The binder covers a patch of strands on a DUF4258 domain-containing protein from the Bacteroidota/Chlorobiota group, along with a neighboring helix and loops. Acidic side chains lie among hydrophobic ones across this surface.

Target: MPPPGGRHLGRRRNRGASERPDGIPMQSRLKLRRHAQERRFKRDIRRDEIREVLENGEVIEERPEATPFPKYTMLGWTRYGSRPLHVVAADDEQKDVTYVLTVYEPDPDLWTDDFREKRD

The starting binder is a nanobody: QVQLVESGGGLVQPGGSLRLSCAASRSTNRILRMGWYRQAPGKERESVASHWPLGSTNYADSVKGRFTISRDNAKNTVYLQMNSLKPEDTAVYYCTTRLLFDARLSWGQGTQVTVSS

Backbone model:
Amino acid sequence: MPPPGGRHLGRRRNRGASERPDGIPMQSRLKLRRHAQERRFKRDIRRDEIREVLENGEVIEERPEATPFPKYTMLGWTRYGSRPLHVVAADDEQKDVTYVLTVYEPDPDLWTDDFREKRD
Amino acid sequence: QVQLVESGGGLVQPGGSLRLSCAASRSTNRILRMGWYRQAPGKERESVASHWPLGSTNYADSVKGRFTISRDNAKNTVYLQMNSLKPEDTAVYYCTTRLLFDARLSWGQGTQVTVSS
């Protein structure tokens, strides 16, 4: 995209910004809901950690019947594998937005050693 | 991008059955959900069924008890078994996938299902 008000050089217009030349899929826009913002601030969880979990983690819980959008929980490991995080997310497929509803570092007293299931 | 190829549509009488299939070109490890939408003439696209990574399924109320979604991981293929078909099930059926943290839903080209008395 050219700068605003700039005179375009003879190399007019590159490709549209919606496609990535390296073949990497377009990612959803990430929006944190109020509770997730409050939780991440309180627990020093960075937005890039949340993105890493959404990109590379695994689904550990599903609630496809949830409204207004289906919900799922992702487990991922940040800080070079030293920090487990759970990210509860919902996707608005029509707007290409991933909402983060909450995020937390799972309590090892409440979760199995691999953090995939709750303890009895 | 995931490429989706649907098959199995056709013409069937009311009360009949069809099985749609959809082959995906990518590993299921990155797929959040696979599913089916349909669009009847003059109507909006609607979700029909979805299949999620841990095996959960969801169905539109209009198809519950008649349609079953399933997946064959060895073939990267999902199926929609449609039983007790009604004329109101006539539509183009689209296979869809949502990859984890992807900007958009991926769509197949669609397959026509016609239920005609």

Numbering is sequential along each chain, without an antibody scheme. All structures and outcomes here are computed; none is measured. Each step edits the best design so far, the incumbent, and is compared with it.

Step 1, R98G/F101L in CDR3, is predicted to stabilize the complex and becomes the incumbent. Glycine gives up a salt bridge to target D91, but binder R33 forms one instead. Leucine covers less surface than phenylalanine, keeping target L54 and E55 and adding a backbone hydrogen bond to target S28. Neither edit can be credited alone.

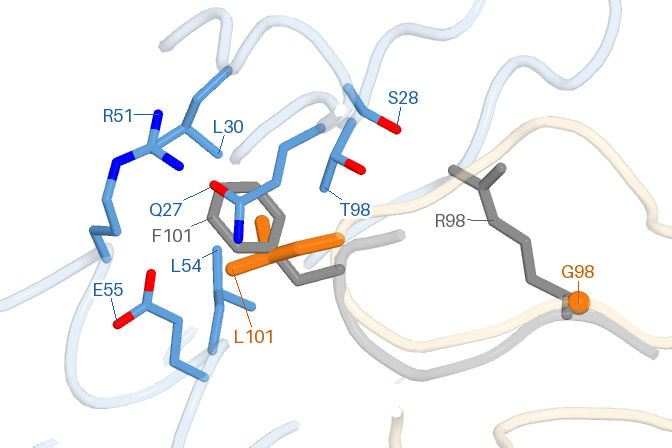
R98G/F101L near target S28, L54 and E55, with old side chains gray, new ones orange and target residues blue. Each close-up shows one of several predicted models, with close polar atoms joined by dashes; the discussion ignores those that don't recur across predictions.

Step 2, S56D/N58Y in CDR2 with D102N in CDR3, leaves predicted stability about the same and is dropped. Aspartate replaces serine's side-chain hydrogen bond to target E62 with a like charge, while asparagine removes a like charge near target D96. These effects may cancel. Tyrosine only grazes target P64.

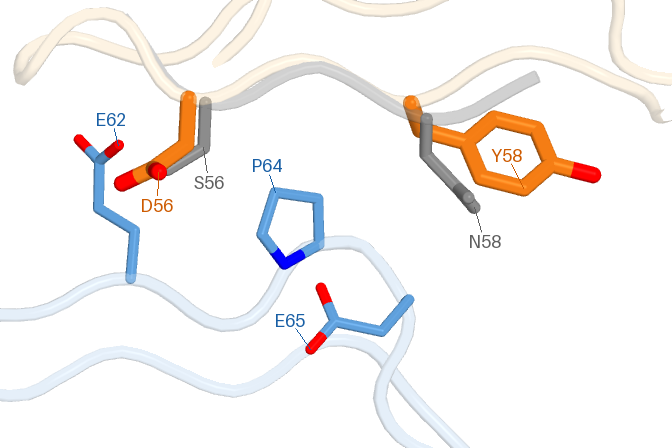
S56D/N58Y near target E62, P64 and E65.

Step 3, S56D/A103L, is predicted to destabilize the complex and is dropped. Aspartate again sits against target E62. The binder shifts, and CDR3 position 103 loses its backbone hydrogen bonds to target S28 and D96, leaving leucine with only a slight contact to target M26.

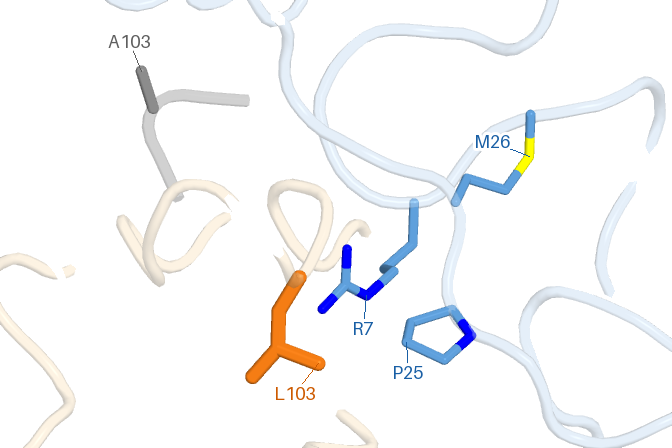
A103L near target R7, P25 and M26, with the old binder laid onto the new pose.

Step 4, R30N/L54S/T57I/A103G, is predicted to destabilize the complex greatly and is discarded. In the incumbent, R30 in CDR1 hydrogen-bonds to the target backbone, and L54 in CDR2 lies along target V59 to E62. Shortening both could remove important anchors, but the variant cannot be placed reliably, so its contacts are unknown.

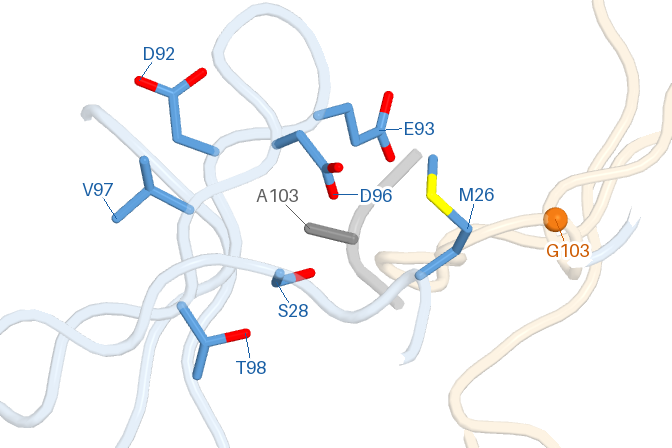
A103G near target M26, S28 and D96, with the variant laid onto the earlier pose.

Step 5, N58Y/G98R/A103L, is predicted to stabilize the complex and becomes the incumbent. The pose shifts. The restored arginine forms a salt bridge with target D91 and hydrogen-bonds to target Y72 and T98, while tyrosine rests against target P64 and E65. Leucine now finds hydrophobic partners in target L30 and L54. The contrast with step 3 suggests that its value depends on the accompanying residues.

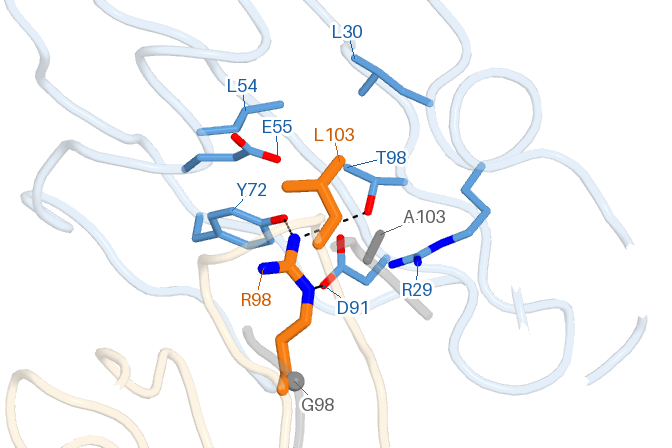
G98R/A103L near target L30, L54, Y72, D91 and T98, with the old binder laid onto the new pose.

Step 6, N29D/S56D/D102N, makes no real difference to predicted stability, so the incumbent stays. Binder position 29 has no lasting target contact either way. As in step 2, a like charge appears beside target E62 while another disappears, this time beside target E55.

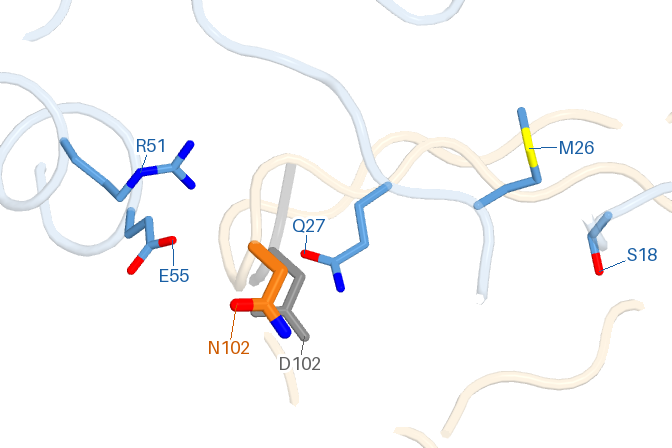
D102N near target R51 and E55.

Step 7, S56N/L100I, is predicted to destabilize the complex and is dropped. Both new residues keep their partners: target E62 and P64 for asparagine, target E55 and M74 for isoleucine. However, the pose shifts and binder D102 loses its backbone hydrogen bonds. Isoleucine branches close to the backbone and may alter how CDR3 sits.

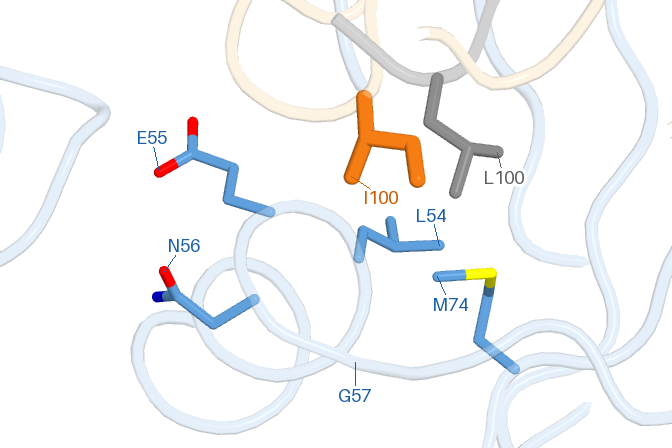
L100I near target E55 and M74.

Step 8, L32I/L100G, is predicted to destabilize the complex, and the incumbent stands. Isoleucine in CDR1 loses leucine's contact with target Y72, and glycine has no side chain to cover target M74. Binder R30 also loses its hydrogen bonds to the target backbone. Reduced hydrophobic packing is a plausible cause.

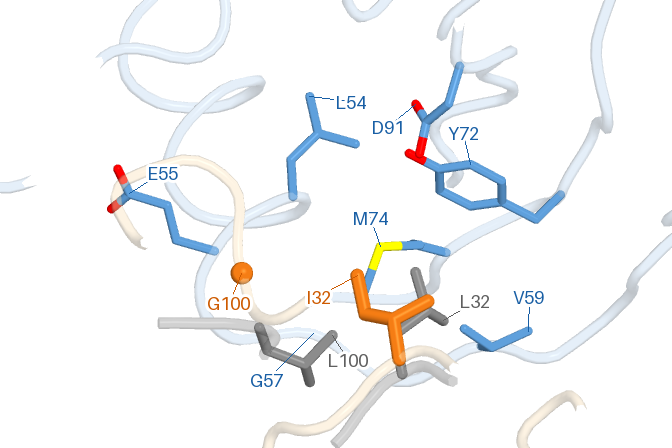
L32I/L100G near target V59, Y72 and M74.

Step 9, R30F/L32E/S56K/R98T, is predicted to destabilize the complex severely and is discarded. The pose shifts, phenylalanine cannot make arginine's hydrogen bonds, glutamate leaves target Y72, and threonine loses the salt bridge to target D91. Lysine bonds to the backbone of target E62 without forming a salt bridge. The binder also becomes less positive, probably a drawback on this acidic surface.

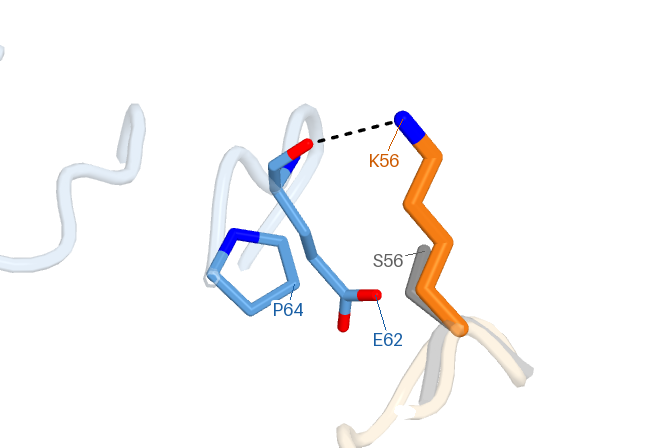
S56K near target E62 and P64, with the old binder laid onto the new pose.

With step 10, Y58H/D102E, predicted stability is essentially unchanged, and the incumbent remains. Histidine meets target P64 and E65 as tyrosine does, suggesting that either ring serves. Glutamate gives up aspartate's backbone hydrogen bonds but also escapes the nearby charge of target E55.

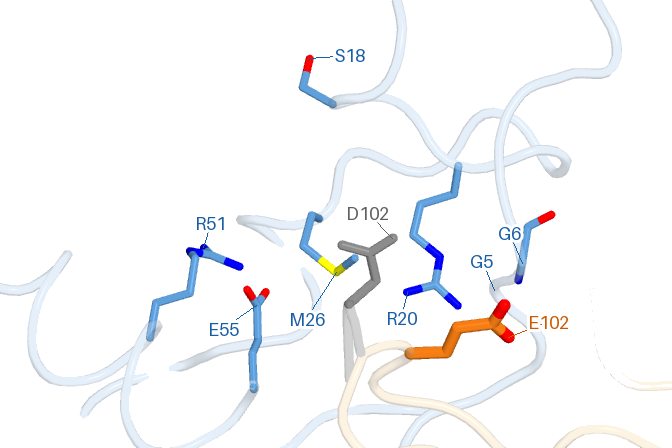
D102E near target R51 and E55.

Step 11, L32F/R33K/L54P/G55L, is predicted to destabilize the complex greatly and is discarded. The incumbent's R33 forms salt bridges with target D91 and E93, and its L54 backbone bonds to target E62. Proline lacks a backbone NH, and replacing the adjacent glycine could strain CDR2. With no dependable pose for the variant, these remain guesses.

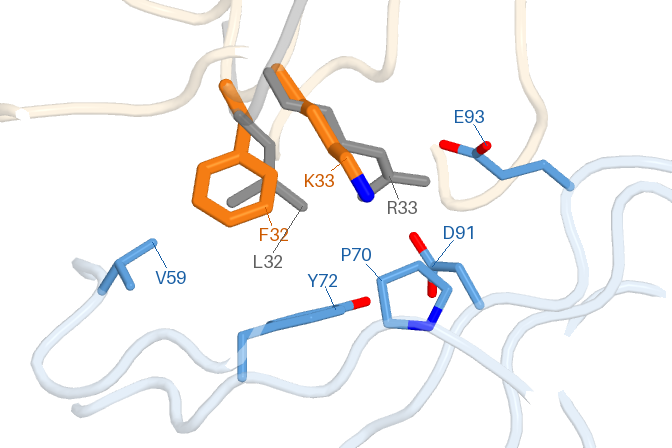
L32F/R33K near target Y72, D91 and E93, with the variant laid onto the earlier pose.

Step 12, P53S/L101T/L103M, leaves predicted stability about level and is not kept. Serine in CDR2 trades proline's contact with target V59 for hydrogen bonds to target E62. Threonine, like the leucine it replaces, only brushes target E55. Methionine keeps target L30 and L54 and reaches more of their surroundings, yet the added contacts bring no net gain.

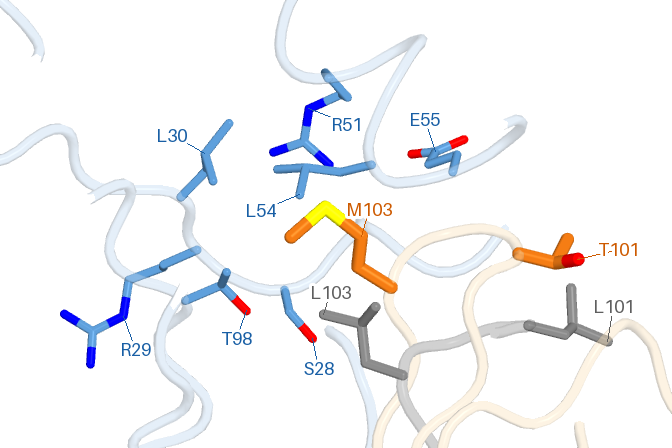
L101T/L103M near target L30, L54 and E55.

Step 13, P53S/S56N/D102N/L105T, is predicted to stabilize the complex and becomes the incumbent. Binder S53 and N56 both hydrogen-bond to target E62. Binder N102 sheds the charge beside target E55 and bonds to target R51. In CDR3, the backbone of T105 bonds to target D96, which also gains a salt bridge from binder R104. Neutral polar groups plausibly suit these acidic neighbors, though no edit is isolated.

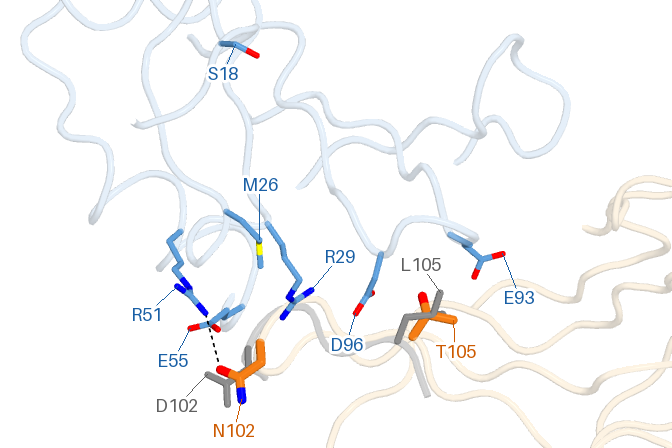
D102N/L105T near target R51, E55, E93 and D96.

Step 14, L32I/S53F/R104S/T105N, is predicted to destabilize the complex and is dropped. Isoleucine again loses target Y72, phenylalanine lacks serine's hydroxyl for target E62, and removing arginine breaks the salt bridge to target D96. Asparagine still bonds to that aspartate, and a like charge near target R29 is gone, but these apparently fail to compensate.

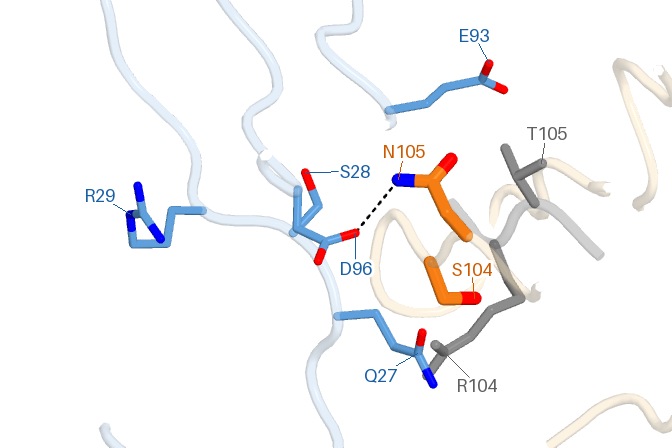
R104S/T105N near target R29, E93 and D96.

Step 15, R30H/L54I/Y58K, is predicted to destabilize the complex, so the incumbent holds. Histidine loses arginine's hydrogen bonds to the backbone of target N56 and G57. Isoleucine is as hydrophobic as leucine but loses target V59 and I60, suggesting that shape matters here. Lysine adds a hydrogen bond to the backbone of target P64, evidently too little to offset the losses.

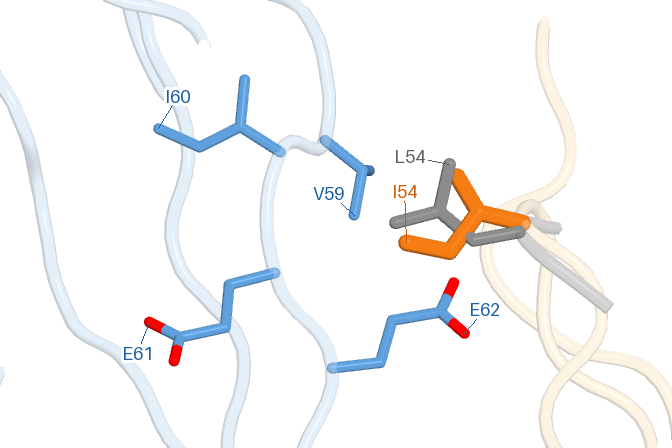
L54I near target V59, I60, E61 and E62.

Step 16, W52F/L54K in CDR2, is predicted to destabilize the complex and is dropped. Phenylalanine keeps target E62, P64 and P70 but falls short of target Y72, which also loses its hydrogen bond from binder R98. Lysine lies along the strand without forming a salt bridge, so its charge may bring little return.

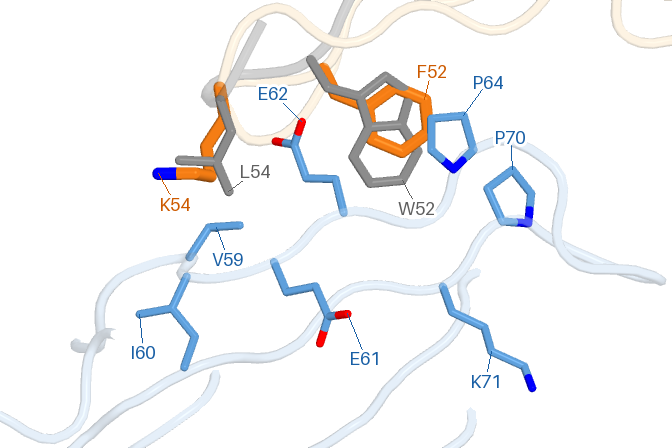
W52F/L54K near target V59, E62, P64 and P70.

The best design is the incumbent from step 13, predicted to form a far more stable complex than the starting binder, with a confidently modelled interface: QVQLVESGGGLVQPGGSLRLSCAASRSTNRILRMGWYRQAPGKERESVASHWSLGNTYYADSVKGRFTISRDNAKNTVYLQMNSLKPEDTAVYYCTTRLLLNLRTSWGQGTQVTVSS

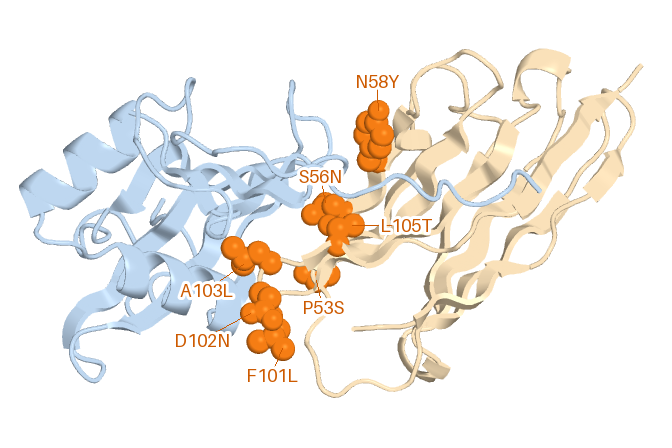
The final complex, with the target pale blue, the binder pale orange and side chains that differ from the start as orange spheres.

The predictions favor hydrophobic side chains of particular shapes: binder L32 and W52 against target Y72, binder L54 along target V59 to E62, and binder L100 on target M74. Leucine or methionine at binder position 103 can cover target L30 and L54, given a suitable pose, and a ring at binder position 58 suits target P64.

Around these, they favor arginines: binder R33 and R98 at target D91, binder R104 at target D96, and binder R30 at the backbone of target N56 and G57. The best design places neutral hydrogen-bonding residues at binder positions 53, 56, 102 and 105, beside target E62, E55 and D96.

Designs fare worse in the predictions when they replace binder L32, L54 or L100, even with isoleucine, shrink binder W52, or remove binder R30. Adding an acid beside target E62 never accompanies a gain. Because every edit comes with others, these preferences are inferences from combinations.